Minibinder design against a halobacterial CBS domain protein

Target sequence: MSEHATLVEEAMTETLEIIQPEETVSTAATEMRRRGLGALLVTTAPPAIVTKSDILDAAADGRDPTTATVEVVMTQPAEAVPPDCPLNEAAAMMTTFDTDHIPVADDDFLGMVSMADITARES

Starting binder: MSSPARAAFRFVMYNFDRMARENGGKLSPSSEAHLRKLLAKIEKKFPDDAAYFKERFEAALKALQ

Predicted starting complex, target first:
């Protein structure tokens, strides 16, 4: 039996939640908590991502979450991995780029893979 | 080149290709600026490979025109 490489499409969360760039940081945080998500896709052209880390950084920078908007704190454009990216490579990219989440996309946005997803499959 | 360095550069170039496709085969100025920020980050993290990363990135930009 050869070693099996799990692909990001096998481990990713396919529940894609979106937020508009004009929404507040508070709204983004509320949606993340309600849905149990660490990131939301932002509907800009090209798309962006807002993460729990972005929200934490905004708080550390002293931004008011009731007035600061997603577009001020988001990561744009959203960097993604292909669906056939090996999961261990996605983990390495998370470490290299200091993120806990990476979108999965080909021509379309397909889902989100997280360090939590990687950890859950290793157990 | 180490395995993490290869993965990091592959990530940069995958997104280079995606962003070009999303913009009619060209990089918008904002997409190029973003990709250069990613490139700078991996150059700093993998300095032994930085010249290779930069050379290949610049060649890819030239090929788009």
């Amino acid at each position: 039996m050869s070693e099996h490489a799990t692909l990001v499409e096998e481990a990713m969360t396919e529940t894609l939640e979106i937020i508009q760039p004009e929404e507040t940081v508070s709204t983004a945080a509320t949606e993340m908590r309600r849905r149990g998500l660490g990131a939301l896709l932002v509907t800009t052209a090209p798309p962006a991502i807002v993460t729990k880390s972005d929200i934490l950084d905004a708080a550390a920078d002293g931004r008011d979450p009731t007035t600061a908007t997603v577009e001020v704190v988001m990561t744009q454009p959203a960097e993604a991995v292909p669906p056939d990216c090996p999961l261990n490579e996605a983990a390495a990219m998370m470490t290299t780029f200091d993120t806990d989440h990476i979108p999965v996309a080909d021509d379309d946005f397909l889902g989100m893979v997280s360090m939590a997803d990687i950890t859950a499959r290793e157990s | 080149m180490s395995s993490p360095a290869r993965a990091a550069f592959r990530f940069v170039m995958y997104n280079f290709d995606r962003m070009a496709r999303e913009n009619g085969g060209k990089l918008s100025p904002s997409s190029e600026a973003h990709l250069r920020k990613l490139l700078a980050k991996i150059e700093k993290k993998f300095p032994d490979d930085a010249a290779y990363f930069k050379e290949r990135f610049e060649a890819a930009l030239k090929a788009l025109q």

Nothing here was tested at the bench: the structures and all effects on binding are a model's predictions.

1. Y14F/M19W, in the binder's first helix, is superior to the starting design by the score and becomes the reference. F14 gives up the tyrosine's hydrogen bond to the backbone of target A105 but still rests on target A80, V81 and P82. W19 keeps the methionine's contact with target P77 and extends to E79. Broader coverage of this target loop may outweigh the lost bond, though neither change is tested alone.

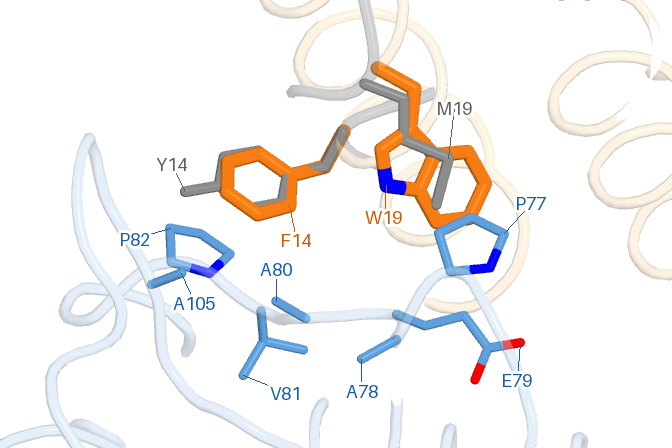
Y14F/M19W beside target P77 to P82 and A105, with old side chains in gray, new ones in orange and target residues in blue. Throughout, dashed lines are the polar contacts of just the one model drawn; the discussion ignores those that don't recur across predictions.

2. F11L/F16L scores about level with the reference, which stays. Binder F11 lies among target E79, V81, M93, F97 and I102, and the smaller leucine retains only E79, M93 and F97. Binder H34 also stops leaning on E79. Partial filling of this largely hydrophobic site seems sufficient, while position 16 makes no lasting target contact with either side chain.

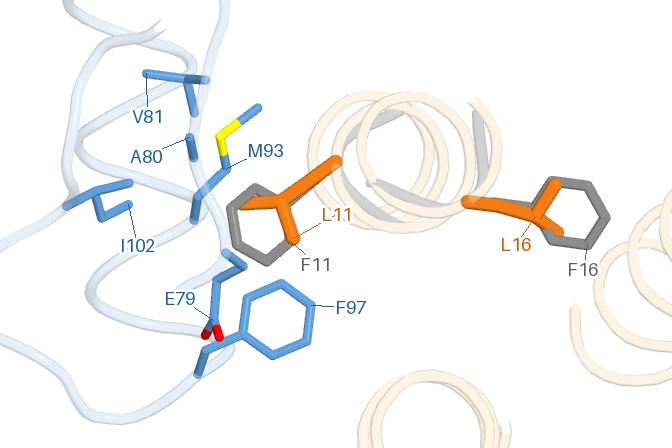
F11L/F16L with target E79, V81, M93, F97 and I102.

3. A7D/N15H is far inferior by the score and is dropped. The model cannot place this mutant reliably, so only the old contacts offer clues. Binder A7 sits against target E89, where aspartate would bring like charges together. Binder N15 lies on target E79 and hydrogen-bonds to the A80 backbone, a fit that histidine may disturb.

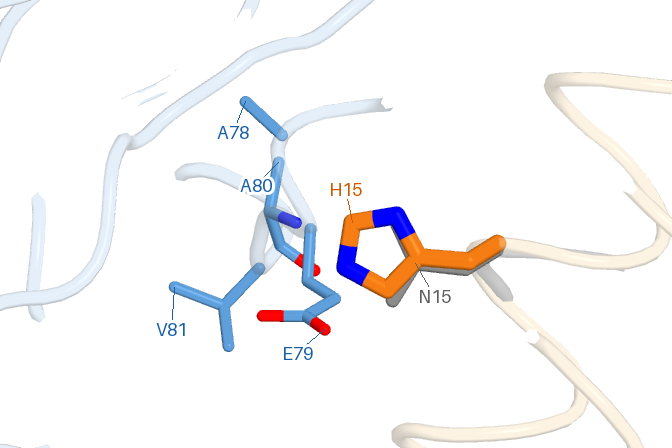
N15H, laid onto the earlier design's pose, with target A78 to V81.

4. With F11L/W19F/K45L the score is inferior, and the reference stands. L11 touches only target M93 and F97, F19 trades target E79 for A78, and binder H34 and L38 no longer lie against E79. In the second helix, L45 still meets target T96 but cannot reproduce the lysine's salt bridge to D98 or its hydrogen bonds to the T95 and T96 backbone. Since F11L was tolerated earlier, these other losses are likelier causes.

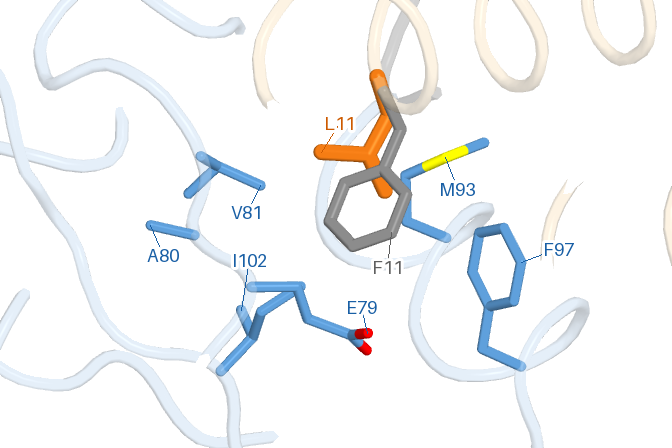
F11L with target E79, V81, M93, F97 and I102.

5. S3M/L38K proves superior by the score and is the new reference. Where serine had no stable contact, M3 reaches E89 and A92 on the target's helix. K38 preserves the leucine's packing on target E79 and F97 and adds a salt bridge to E79, as lysine's long carbon chain and charged tip allow. Either gain could offset the accompanying loss of the salt bridge between binder K45 and target D98.

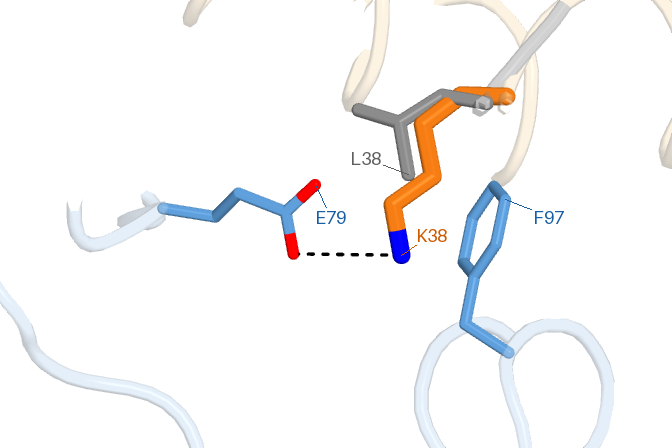
L38K with target E79 and F97.

6. R18L/H34R/F46W is superior by the score, and all three changes pass into the reference. L18 loses the arginine's hydrogen bond to the target A78 backbone and only grazes the surface. R34 leaves target E79 to hydrogen-bond with the backbone of Q76 and P77, and W46, in a binder loop, settles on target T96, which phenylalanine hardly reached.

Nearby, binder W19 gains target A78, binder R21 bonds to the target D106 backbone, and binder E22 meets target P46, while binder K41 and K45 lose packing on target F97 and T96, respectively. A better grip at the edges of the site is plausible, but no single change can claim the gain.

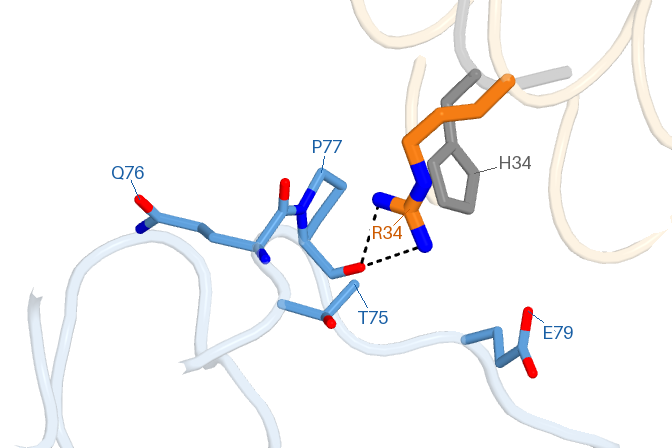
H34R with target T75, Q76, P77 and E79.

7. A7G/F11W comes out far inferior by the score and is not kept. W11 retains the phenylalanine's partners and adds a hydrogen bond to the target A80 backbone. However, G7 only brushes target E89 and M93, binder M3 leaves E89 and A92, and binder A8 shifts from target F97 to M93. Glycine may loosen the helix, or the larger ring may push it out of position.

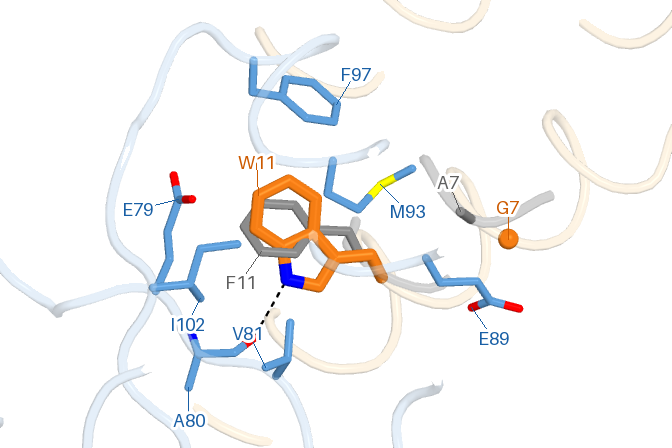
A7G/F11W with target E79, A80, V81, E89, M93, F97 and I102.

8. The score puts A8E/S31Y/K41E far below the reference, which is unchanged. E8 exchanges alanine's contact with target F97 for a hydrogen bond to T96, and Y31 gains target P77 and E79 where serine scarcely touched. E41 loses the lysine's bond to the target T96 backbone and its salt bridge to D98. Binder A7 and F11 also lose target M93 and I102, respectively, and W19 moves toward target P46, P47 and F109. Added negative charge probably suits this acidic surface poorly.

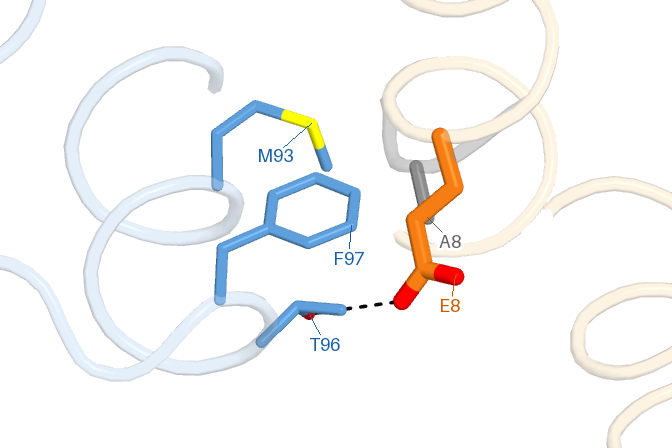
A8E with target M93, T96 and F97.

9. A7V/E22L is far inferior by the score, so it is set aside. V7 meets target E89 and M93 as alanine did, but binder M3 comes away from E89 and A92. L22 hardly reaches target P46, and binder R34 loses its bond to the target P77 backbone. Valine's branched side chain may fit poorly where the two helices approach closely, although E22L could contribute.

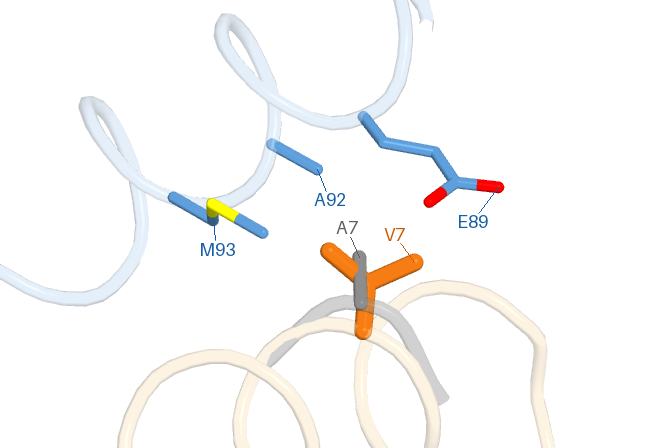
A7V with target E89, A92 and M93.

10. F11I/K41P/K45E is also far inferior by the score and is discarded. No dependable binding arrangement emerges. Proline would be expected to disrupt the binder's second helix as well as remove K41's links to target T96 and D98. E45 puts an acid in the same region, replacing a lysine that only skims T96, so little can be concluded about isoleucine in the hydrophobic site.

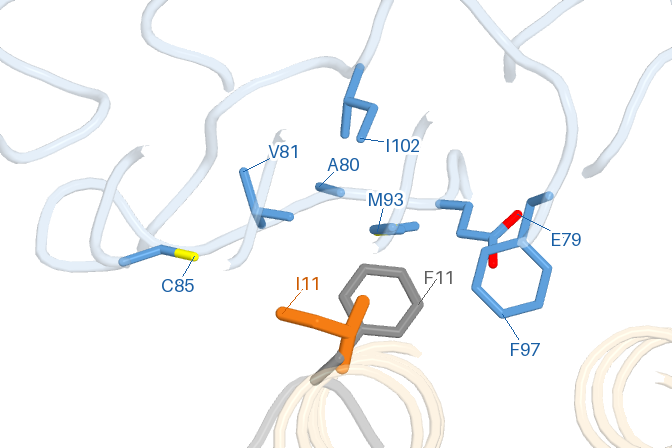
F11I with target E79, V81, C85, M93, F97 and I102.

11. For F14H/N15D/E22Q the score is far inferior, and the reference holds. H14 hydrogen-bonds to the target A105 backbone but loses contact with A80, while Q22 rests on target P46 as glutamate did. D15 keeps the asparagine's contacts yet places a negative charge beside target E79. That repulsion is a likely cost, perhaps compounded by the more polar ring at position 14.

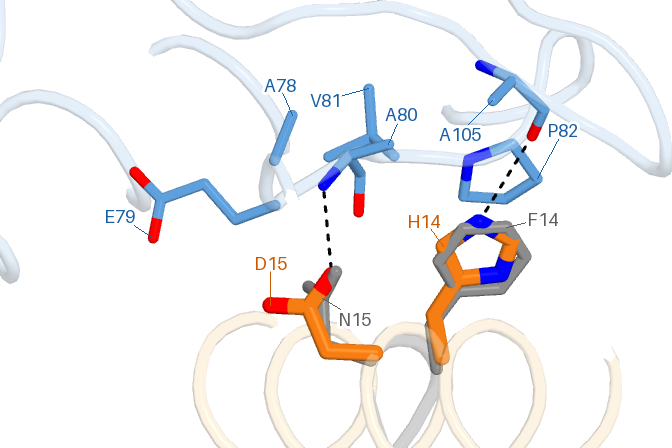
F14H/N15D with target A78 to P82 and A105.

12. F11L/W19F leaves the score essentially unchanged and is not adopted. L11 again touches just target M93 and F97. F19 covers target P77, A78 and E79 without the tryptophan's hydrogen bond to the A78 backbone, which therefore seems dispensable. This points toward K45L as the cost in mutant 4, although that mutant came from an earlier reference in which K45 was more engaged.

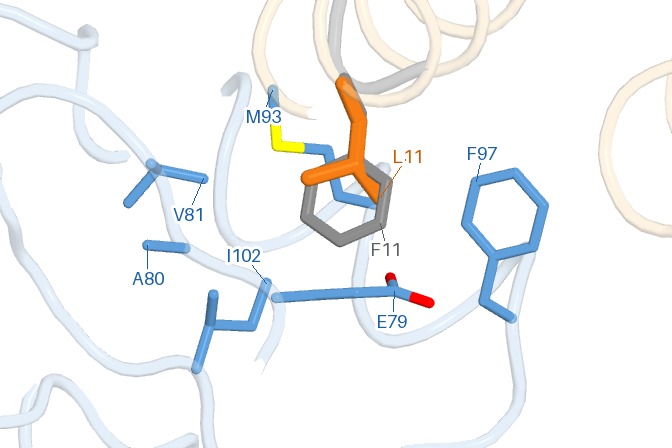
F11L with target E79, V81, M93, F97 and I102.

13. F14Y/R21D/R34K is inferior by the score, leaving the reference in place. Y14 keeps the ring's packing and restores the bond to the target A105 backbone. D21 loses the arginine's bond to the target D106 backbone and brings an acid toward an acidic loop. K34 bonds to the backbone of target Q76 but no longer P77, perhaps because lysine cannot spread its hydrogen bonds as arginine does.

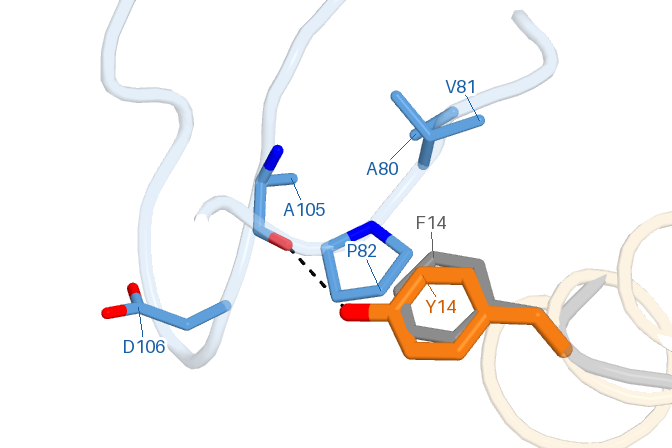
F14Y with target A80, V81, P82, A105 and D106.

14. By the score, R10K/F11N/F14Y is inferior, and it is not carried forward. K10 preserves the salt bridge to target E89. N11 hydrogen-bonds to the target A80 backbone but, of the ring's former partners, keeps only M93. Y14 again bonds to target A105, while binder R21 releases target D106. Thinner hydrophobic packing at position 11 is a reasonable explanation, though tyrosine may share the cost.

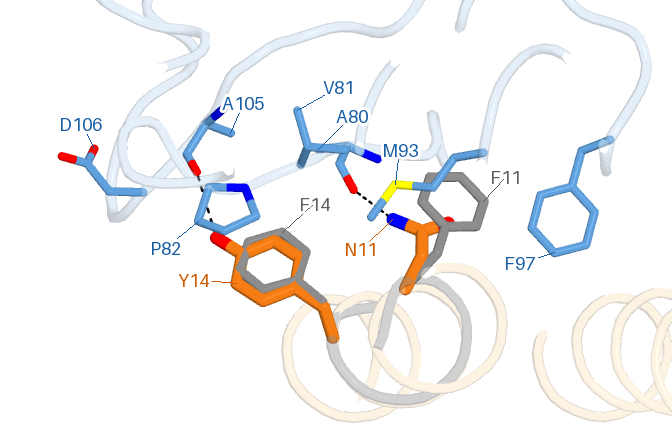
F11N/F14Y with target A80, V81, P82, M93, F97, A105 and D106.

15. F11L/D17G/E22Q roughly ties with the reference by the score and does not replace it. L11 holds target M93 and F97, position 17 stays clear of the target before and after, and Q22 keeps target P46. Binder K41 regains target F97, and binder R21 loses its bond to target D106 with no evident net cost. Tolerance of E22Q here suggests that F14H or N15D drove the drop in mutant 11.

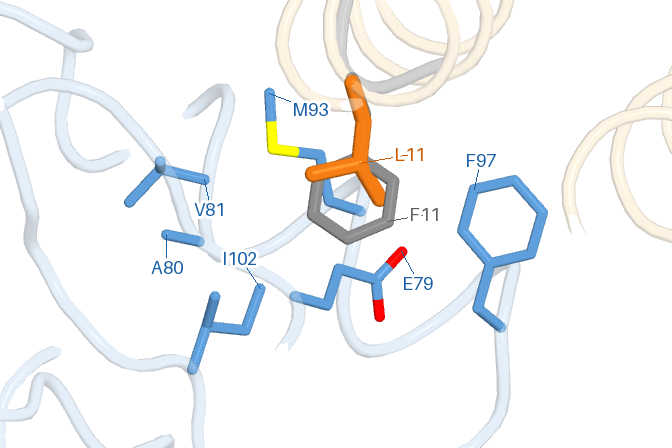
F11L with target E79, V81, M93, F97 and I102.

16. A8W/R10F gives a far inferior score and is rejected. Its position on the target is too uncertain to read new contacts. Binder A8 lies directly against target F97, probably leaving little room for tryptophan, and phenylalanine cannot replace the salt bridge from binder R10 to target E89.

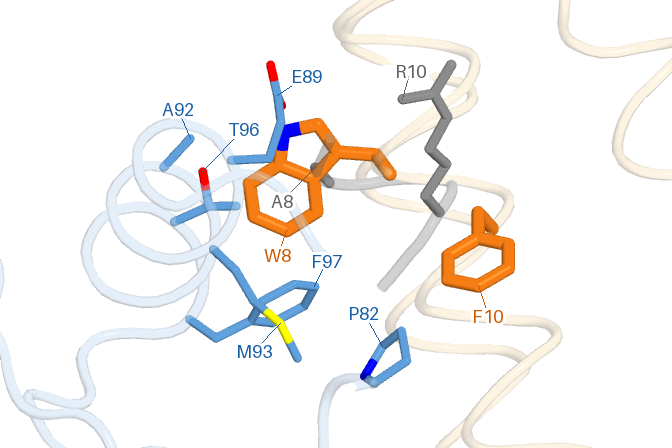
A8W/R10F with target P82, E89, A92, M93, T96 and F97.

17. F11K/F14Q is far inferior by the score, and the reference remains. Again the model finds no trustworthy placement. The mutant removes both the ring that lies among target M93, F97 and I102 and the ring over target A80 to P82. A charge and a polar amide are presumably poor substitutes on these nonpolar surfaces.

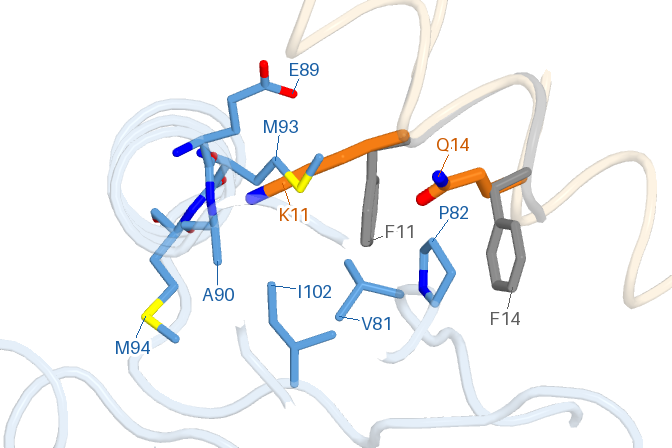
F11K/F14Q, laid onto the earlier design's pose, with target V81, P82, E89, A90, M93, M94 and I102.

18. N15W/E22W ranks far inferior by the score and is not retained. W15 keeps the asparagine's contacts and adds target M93 and F97, while W22 spreads from target P46 to P47, P77, A78 and F109. Meanwhile, binder F11 slides from target E79 toward C85 and E89, binder A7 loses target M93, and binder M3 loses target A92. The bulky rings appear to gain their contacts by displacing the first helix.

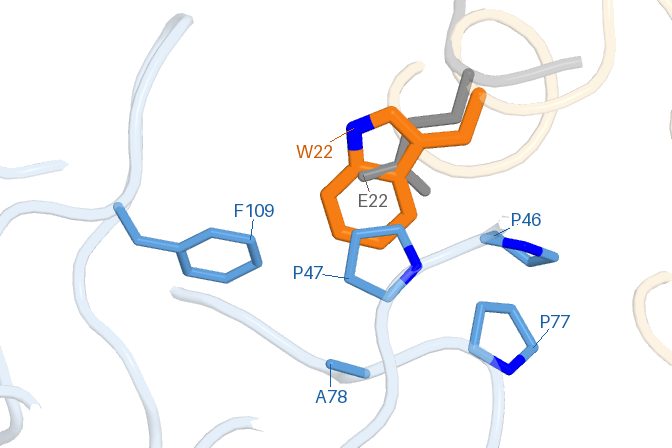
E22W with target P46, P47, P77, A78 and F109.

The best design overall is mutant 6, which carries S3M/Y14F/R18L/M19W/H34R/L38K/F46W. It is far superior to the start by the score, and its interface is predicted with confidence.

Final binder: MSMPARAAFRFVMFNFDLWARENGGKLSPSSEARLRKKLAKIEKKWPDDAAYFKERFEAALKALQ

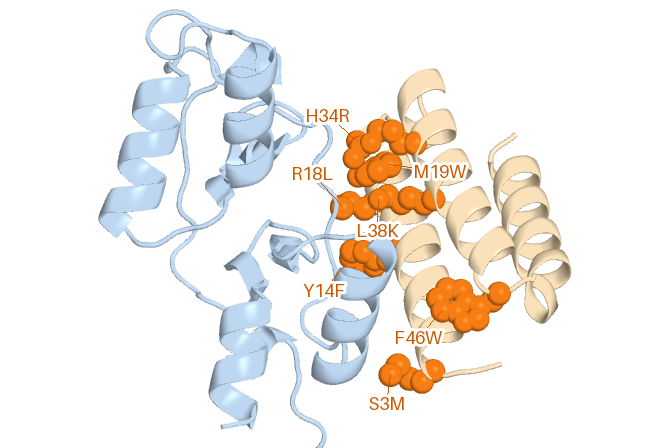
The whole final complex, with the target in pale blue, the binder in pale orange and side chains that differ from the start as orange spheres.

The predictions favor a hydrophobic center on the binder's first helix. Position 11 suits phenylalanine or leucine against target M93 and F97, position 14 suits phenylalanine over target A80 to P82, and position 19 suits tryptophan or phenylalanine over target P77 to E79. M3 extends this face to target A92. Alanine is the safest choice at binder positions 7 and 8, and neutral asparagine at 15, since every mutant altering them fares far worse, though always with other changes present.

Around that center, the predictions favor basic side chains: binder R10, K38 and K41 pair with target E89, E79 and D98, respectively, and binder R34 holds the backbone of target Q76 and P77. Binder I42 and W46 add packing on target F97 and T96. They disfavor acids near the target's carboxylates, polar replacements for the central rings, proline in the second helix, and bulk that shifts the first. An extra hydrogen bond or a wider footprint is not enough to improve predicted binding when the central packing suffers.